User: The target is a hydrophobin from Puccinia striiformis.

Target sequence: MASIKIFSLFVAIALQGQAVLGQSCASKDFSQSVCGLVTFEGSKPVKFEVQLAEVDSSGQFSCDQQLTKMCCATDFKLGQTAKTQLVSVDLANFGTTCSTTTLKT

Starting nanobody, numbered sequentially: QVQLQESGGGLVQAGGSLRLSCAVSGSITPFDVMGWYRQAPGKQREFVASISIGGTTDYRDSVKGRFTISRDNAKNTVYLQMNSLKPEDTAVYYCNAIRLNPRNPRIFRAYWGQGTQVTVSS

Here is the predicted structure of the unmutated complex.
């Protein structure tokens, strides 16, 4: 006569399982999934870094909670180092070549 | 469906003034940072000025003392007053708005306008 009451405690945990909507870089012109970091001095952005994200079979990806999901232009050249770590990119790419507004849910 | 719409660009003589405006539609929540960037033909887009929701301003060194950024949070609008204009200020000026995630401010969304042309003749 065991065990069903344990599951009522796990129903209260359903609040922890709030689904994060999957996001992808499905635009033909902005298809590179990256995790980005912008550093500010005051209100001025001063540094932009990106790392290529691993994409699952549905085209979705995730980032470390310290990083921002972005899509970069399909022809934007990122070297092999970007696969394993954040790499600095020219600040001019922020909001142009790489953007948060091209993510699809 | 946040949209940014710039206005106020045009042709002006050197030494003249223009006031750019950027109105945000599709959201009533103020943005954490708003700013202006510019891009001249054949050059990369460059920072001009920014203003935080708390009123902190930053300027590109070459425009300090000539340009003034301000914002009206009730109208969700950012302005750039450009005085003592020089031919080298000629560019397309882009409005920018950044919203930080309040639970993790390293996560953000950035929005851009379509740009407005500023041309300063000598």

All structures and binding effects here are computed, not measured in a laboratory. What does Ile107→Val/Arg109→Lys do in the binder's CDR3?

Advisor: Predicted affinity is higher, making this the best design so far. Ile107 rests against target Gln65, whereas the smaller valine only grazes that region. Lys109 settles against target Thr100, which the arginine hardly reaches. Either replacement could account for the gain.

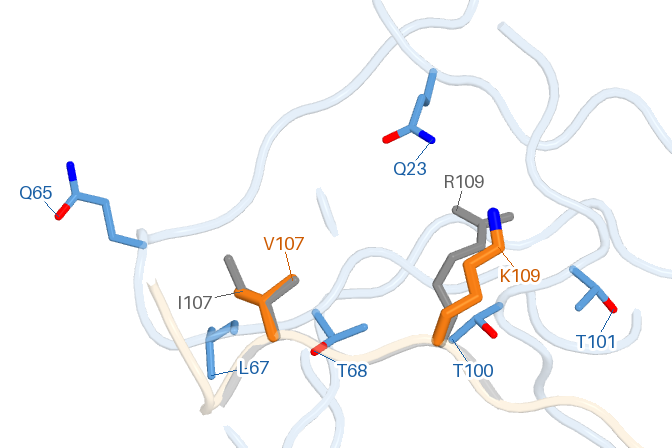
Ile107→Val/Arg109→Lys near target Gln65, Thr68 and Thr100, with old side chains gray, new ones orange and target residues blue. Only one of the repeated predictions is pictured each time, with dashes for its possible hydrogen bonds; the discussion ignores those that don't recur across predictions.

User: Building on that, what about Ser50→Thr/Lys109→Thr?

Advisor: This mutant is far less likely to bind, by the model, and has no reliable placement. Ser50 in CDR2 hydrogen-bonds with the backbone and side chain of target Ser43. Threonine keeps a hydroxyl, but its extra methyl may crowd that loop. Removing the lysine beside target Thr100 could also contribute.

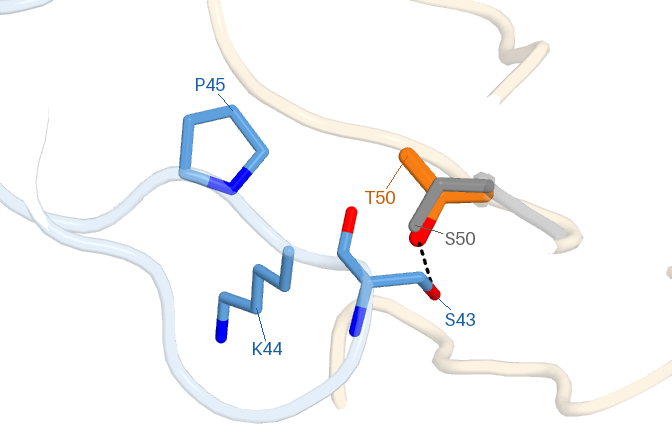
Ser50→Thr beside target Ser43, Lys44 and Pro45.

User: And Ile51→Pro/Ser52→Gly/Arg106→Phe?

Advisor: A large predicted loss follows, with no dependable bound structure. Binder Ile51 and Ser52 only brush target Ser43, but proline and glycine could disturb the shape of CDR2. Phenylalanine also removes a charged side chain lying against polar target Gln66. These effects cannot be separated.

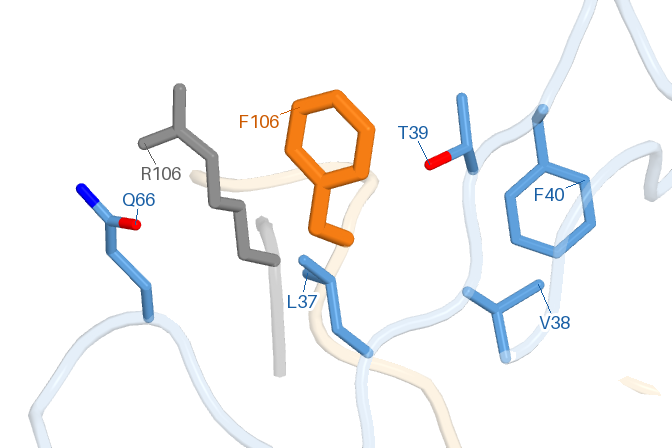
Arg106→Phe near target Leu37, Phe40 and Gln66.

User: How does Ile51→Lys/Thr56→His fare?

Advisor: It is predicted to be severely damaging, and the binder's position becomes uncertain. Thr56 bonds to target Ser43 through its backbone, while Ile51 scarcely meets the target. A new charge and a bulkier side chain may therefore act indirectly, by distorting CDR2.

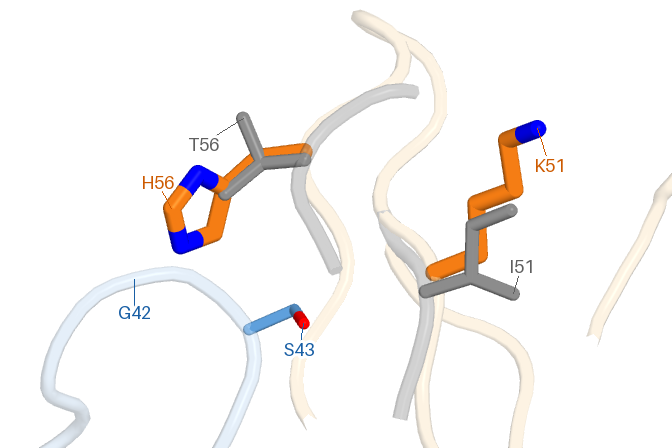
Ile51→Lys/Thr56→His beside target Gly42 and Ser43.

User: What happens with Asp58→Tyr/Lys109→Tyr/Ala110→Tyr?

Advisor: Predicted affinity is much lower, and no convincing complex emerges. Binder Asp58 hydrogen-bonds to target Ser43, while Lys109 and Ala110 lie against target Thr100 and Phe94, respectively. Three large rings may be more than these patches can accommodate.

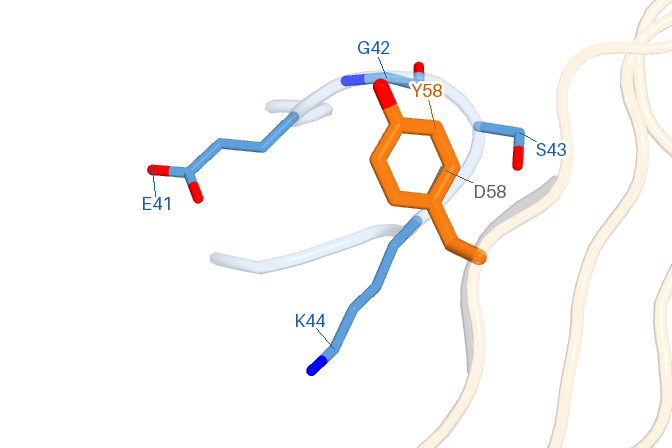
Asp58→Tyr, overlaid on the earlier design's pose, near target Glu41, Ser43 and Lys44.

User: What about Ala110→Asp alone?

Advisor: It brings a large predicted gain and is carried forward. Like alanine, aspartate touches target Phe94 and bonds through its backbone to target Thr100. It adds hydrogen bonds to target Ser99 and to the side chain and backbone of Thr100. A short carboxylate suits such hydroxyl and amide donors, which probably outweighs the lost contact between binder Tyr111 and target Thr101.

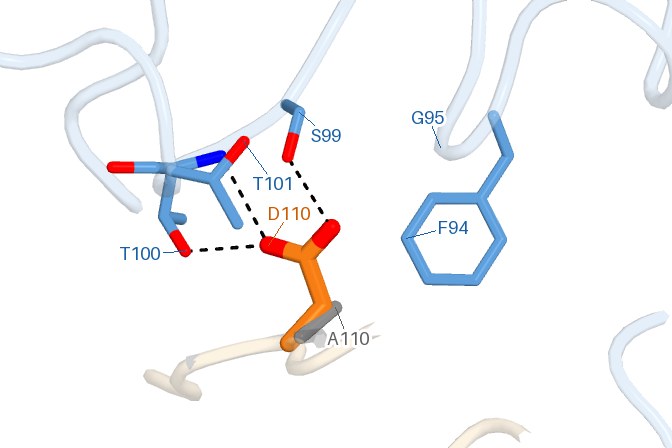
Ala110→Asp among target Phe94, Ser99 and Thr100.

User: How does Ser50→Leu/Asp58→Asn/Lys109→Arg compare with that?

Advisor: The model finds it far less likely to bind and cannot place it reliably. Binder Ser50 and Asp58 both hydrogen-bond to target Ser43. Leucine removes the hydroxyl and asparagine the charge, so that network plausibly suffers. Lys109 has little contact to lose, though no replacement is isolated.

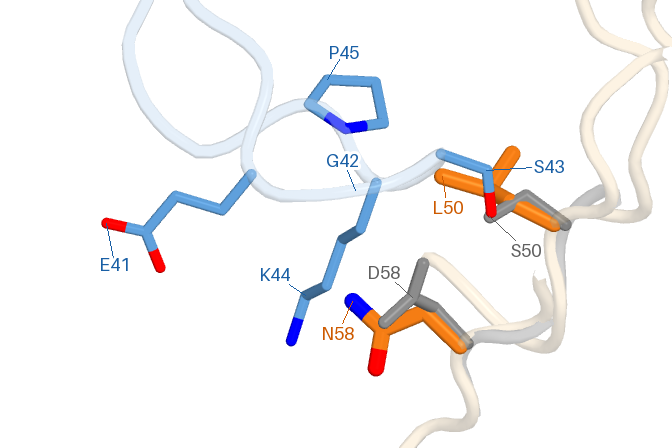
Ser50→Leu/Asp58→Asn, overlaid on the earlier design's pose, near target Ser43, Lys44 and Pro45.

User: And Val107→Ile/Phe108→Tyr?

Advisor: Predicted affinity is lower. Binder position 107 stays in marginal contact, and Tyr108 keeps phenylalanine's contacts with target Val38, Thr68, Met70 and Phe94. Binder Asp110, however, loses touch with Phe94. The added hydroxyl may sit poorly in this largely nonpolar patch, although the isoleucine could share responsibility.

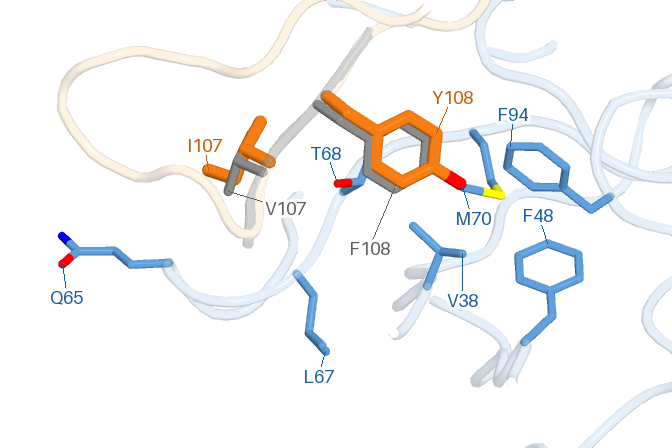
Val107→Ile/Phe108→Tyr near target Val38, Thr68, Met70 and Phe94.

User: What does Lys109→Arg/Asp110→Glu do?

Advisor: The predicted loss is large, leaving no trustworthy arrangement to inspect. Both charges are preserved, but glutamate is one carbon longer than aspartate and may overshoot target Ser99 and Thr100. The arginine's share is unknown.

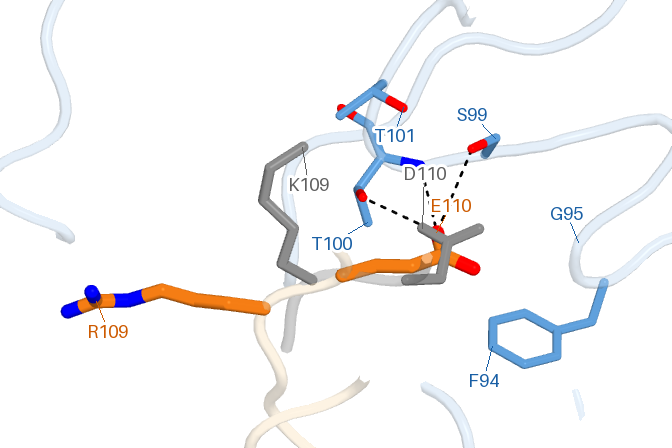
Lys109→Arg/Asp110→Glu beside target Phe94, Ser99 and Thr100.

User: What about Ser52→Trp?

Advisor: It is predicted to be damaging. Tryptophan presses against target Ser43, which the serine only skims, but the backbone hydrogen bond from binder Thr56 to Ser43 disappears. The ring seems to gain contact at the expense of the loop's polar fit.

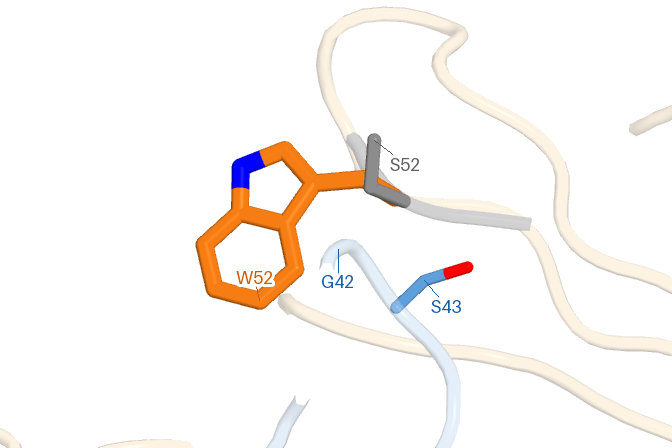
Ser52→Trp next to target Gly42 and Ser43.

User: And Asp58→Tyr by itself?

Advisor: This mutant is less likely to bind, by the model. Tyrosine spreads along target Glu41 through Lys44 but gives up aspartate's hydrogen bonds to Ser43. The backbone bonds from binder Ser50 and Thr56 to that serine also go, as does Asp110's bond to target Ser99. Broader contact and a new bond from binder Arg45 to target Gly95 apparently do not compensate.

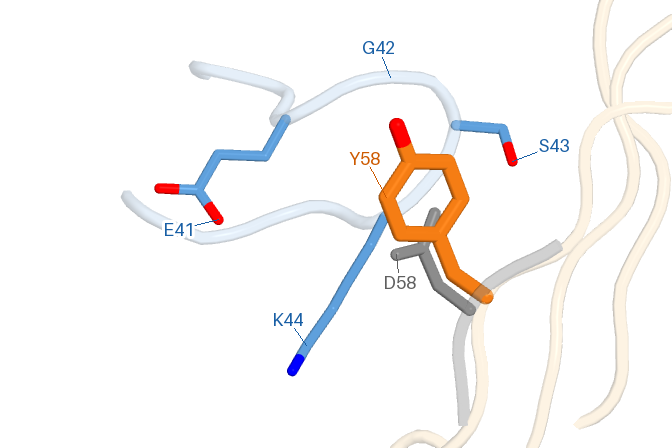
Asp58→Tyr along target Glu41, Gly42, Ser43 and Lys44.

User: How does Ile98→Leu/Arg106→Ser/Lys109→Arg fare?

Advisor: It is predicted to be advantageous and becomes the best design so far. Ser106 trades arginine's packing against target Leu37 and Gln66 for a hydrogen bond to the Gln66 backbone. Arg109 bonds to target Thr100, which lysine only grazes here. Leu98 keeps target Phe40 but loses Phe94, and binder Asp110 loses its bond to target Ser99. The new hydrogen bonds may outweigh these losses, but credit belongs to the combination.

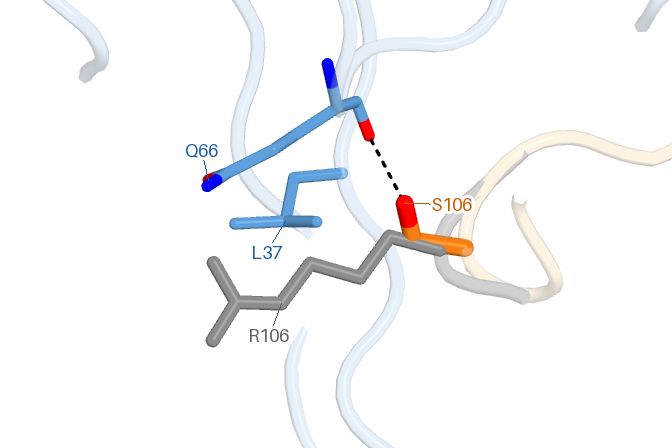
Arg106→Ser beside target Leu37 and Gln66.

User: From there, what does Phe108→Met do?

Advisor: Predicted affinity is lower. Phenylalanine nestles among target Val38, Thr68, Met70 and Phe94, whereas methionine makes only glancing contacts and lacks the backbone bond to Thr68. Binder Leu98 regains target Phe94 and Asp110 its bond to target Ser99, yet the flat, rigid ring appears to matter more.

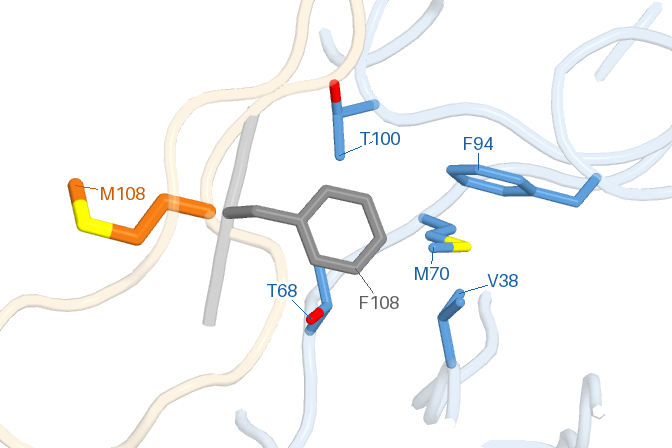
Phe108→Met among target Val38, Thr68, Met70 and Phe94.

User: And Asp110→Ala?

Advisor: The result is a large predicted loss. Alanine retains the contact with target Phe94 and its own backbone bond to Thr100, but loses the other Thr100 bonds and the contact with target Ser99. This single replacement points to the carboxylate as the valuable part.

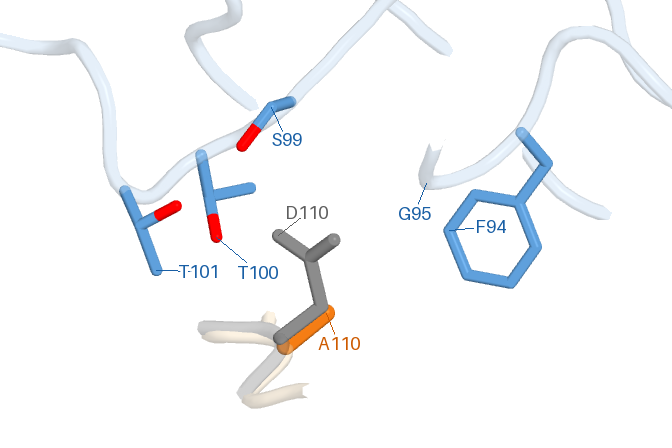
Asp110→Ala near target Phe94, Ser99 and Thr100.

User: What about Thr56→Asn/Phe108→Tyr/Arg109→Thr?

Advisor: By the model, binding is less likely. Binder position 56 remains peripheral, Tyr108 loses target Met70, and Thr109 lacks arginine's hydrogen bond to target Thr100. Target Phe94 gains contact with binder Tyr37 but loses it with Asp110. Either CDR3 replacement could plausibly explain the decline.

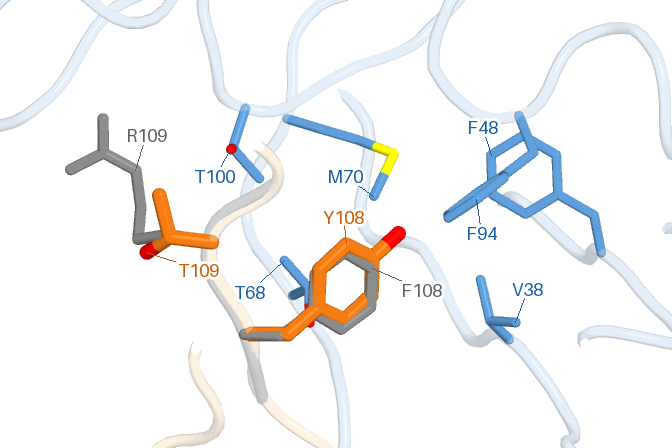
Phe108→Tyr/Arg109→Thr near target Val38, Met70, Phe94 and Thr100.

User: What happens with Leu98→Ile/Ser106→Arg/Asp110→Ile?

Advisor: Predicted affinity is much lower. Ile98 and Arg106 recover their earlier contacts, while Ile110 lies against target Phe94 and Gly95 without side-chain hydrogen bonds. Elsewhere, binder Phe108 gains target Thr100, binder Trp112 bonds to target Gly95, and binder Phe47 loses target Pro45. The missing carboxylate is the likeliest cause, given the alanine result.

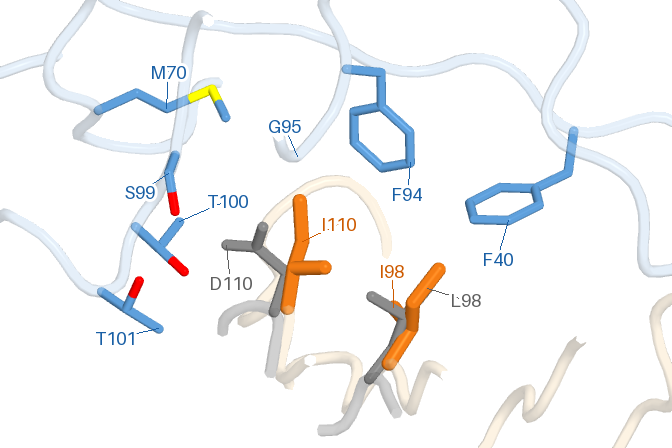
Leu98→Ile/Asp110→Ile near target Phe40, Phe94, Gly95 and Thr100.

User: And Ser50→Asp/Ser52→Gly/Asp110→Glu?

Advisor: This mutant is predicted to be severely damaging, with no credible docking. Asp50 replaces a hydroxyl bonded to target Ser43 and might repel binder Asp58. Glycine may loosen CDR2, and glutamate may again be too long for target Thr100. Their shares are unresolved.

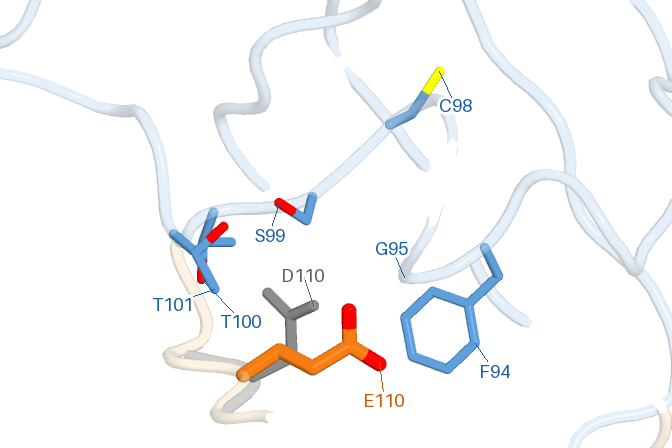
Asp110→Glu, overlaid on the earlier design's pose, near target Phe94, Ser99 and Thr100.

User: How does Val107→Asn/Asp110→Leu fare?

Advisor: It is far less likely to bind, by the model, and its contacts cannot be assigned reliably. Val107 rests against target Gln66, a contact asparagine might alter. Leucine resembles aspartate in shape, but its side chain cannot hydrogen-bond to target Thr100, which probably matters more.

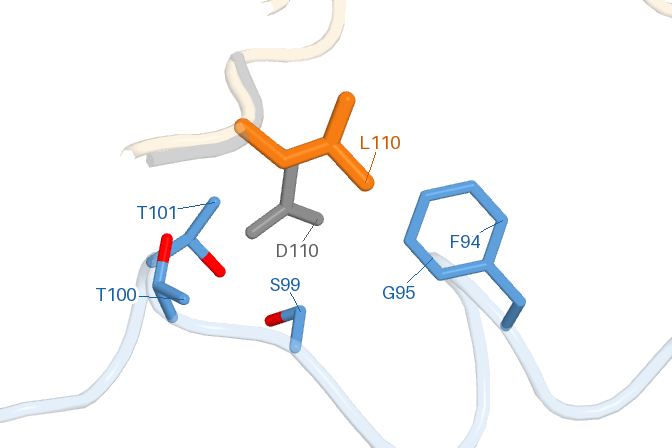
Asp110→Leu, overlaid on the earlier design's pose, near target Phe94, Ser99 and Thr100.

User: Which design is best overall?

Advisor: The one carrying Ile98→Leu/Arg106→Ser/Ile107→Val/Ala110→Asp, with position 109 back at its original arginine. Its predicted affinity is much higher than the starting nanobody's, and its interface is modelled with confidence.

Its sequence is: QVQLQESGGGLVQAGGSLRLSCAVSGSITPFDVMGWYRQAPGKQREFVASISIGGTTDYRDSVKGRFTISRDNAKNTVYLQMNSLKPEDTAVYYCNALRLNPRNPSVFRDYWGQGTQVTVSS

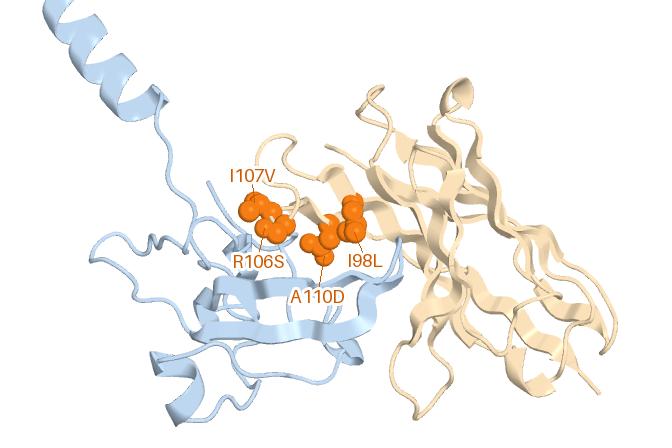
The final complex, with the target pale blue, the binder pale orange and side chains that differ from the start as orange spheres.

User: What does this target want from a binder?

Advisor: The predictions most clearly favor aspartate at binder position 110, a short acceptor facing target Ser99 and Thr100. Alanine there is far worse, as is every combination containing glutamate, leucine, isoleucine or tyrosine. At binder position 108 they favor phenylalanine against target Val38, Thr68, Met70 and Phe94, over methionine and, less certainly, tyrosine. Binder Leu98, Ser106 and Arg109 are favored as a group, supplying nonpolar contact with target Phe40 and hydrogen bonds to target Gln66 and Thr100. Binder Val107 is likewise supported only in combination.

Around target Ser43, the predictions favor keeping the binder's small, polar Ser50 and Asp58, with framework Phe47 against target Lys44 and Pro45. They argue against bulky rings at binder positions 52 and 58, and more generally against trading well-placed hydrogen bonds for extra surface contact.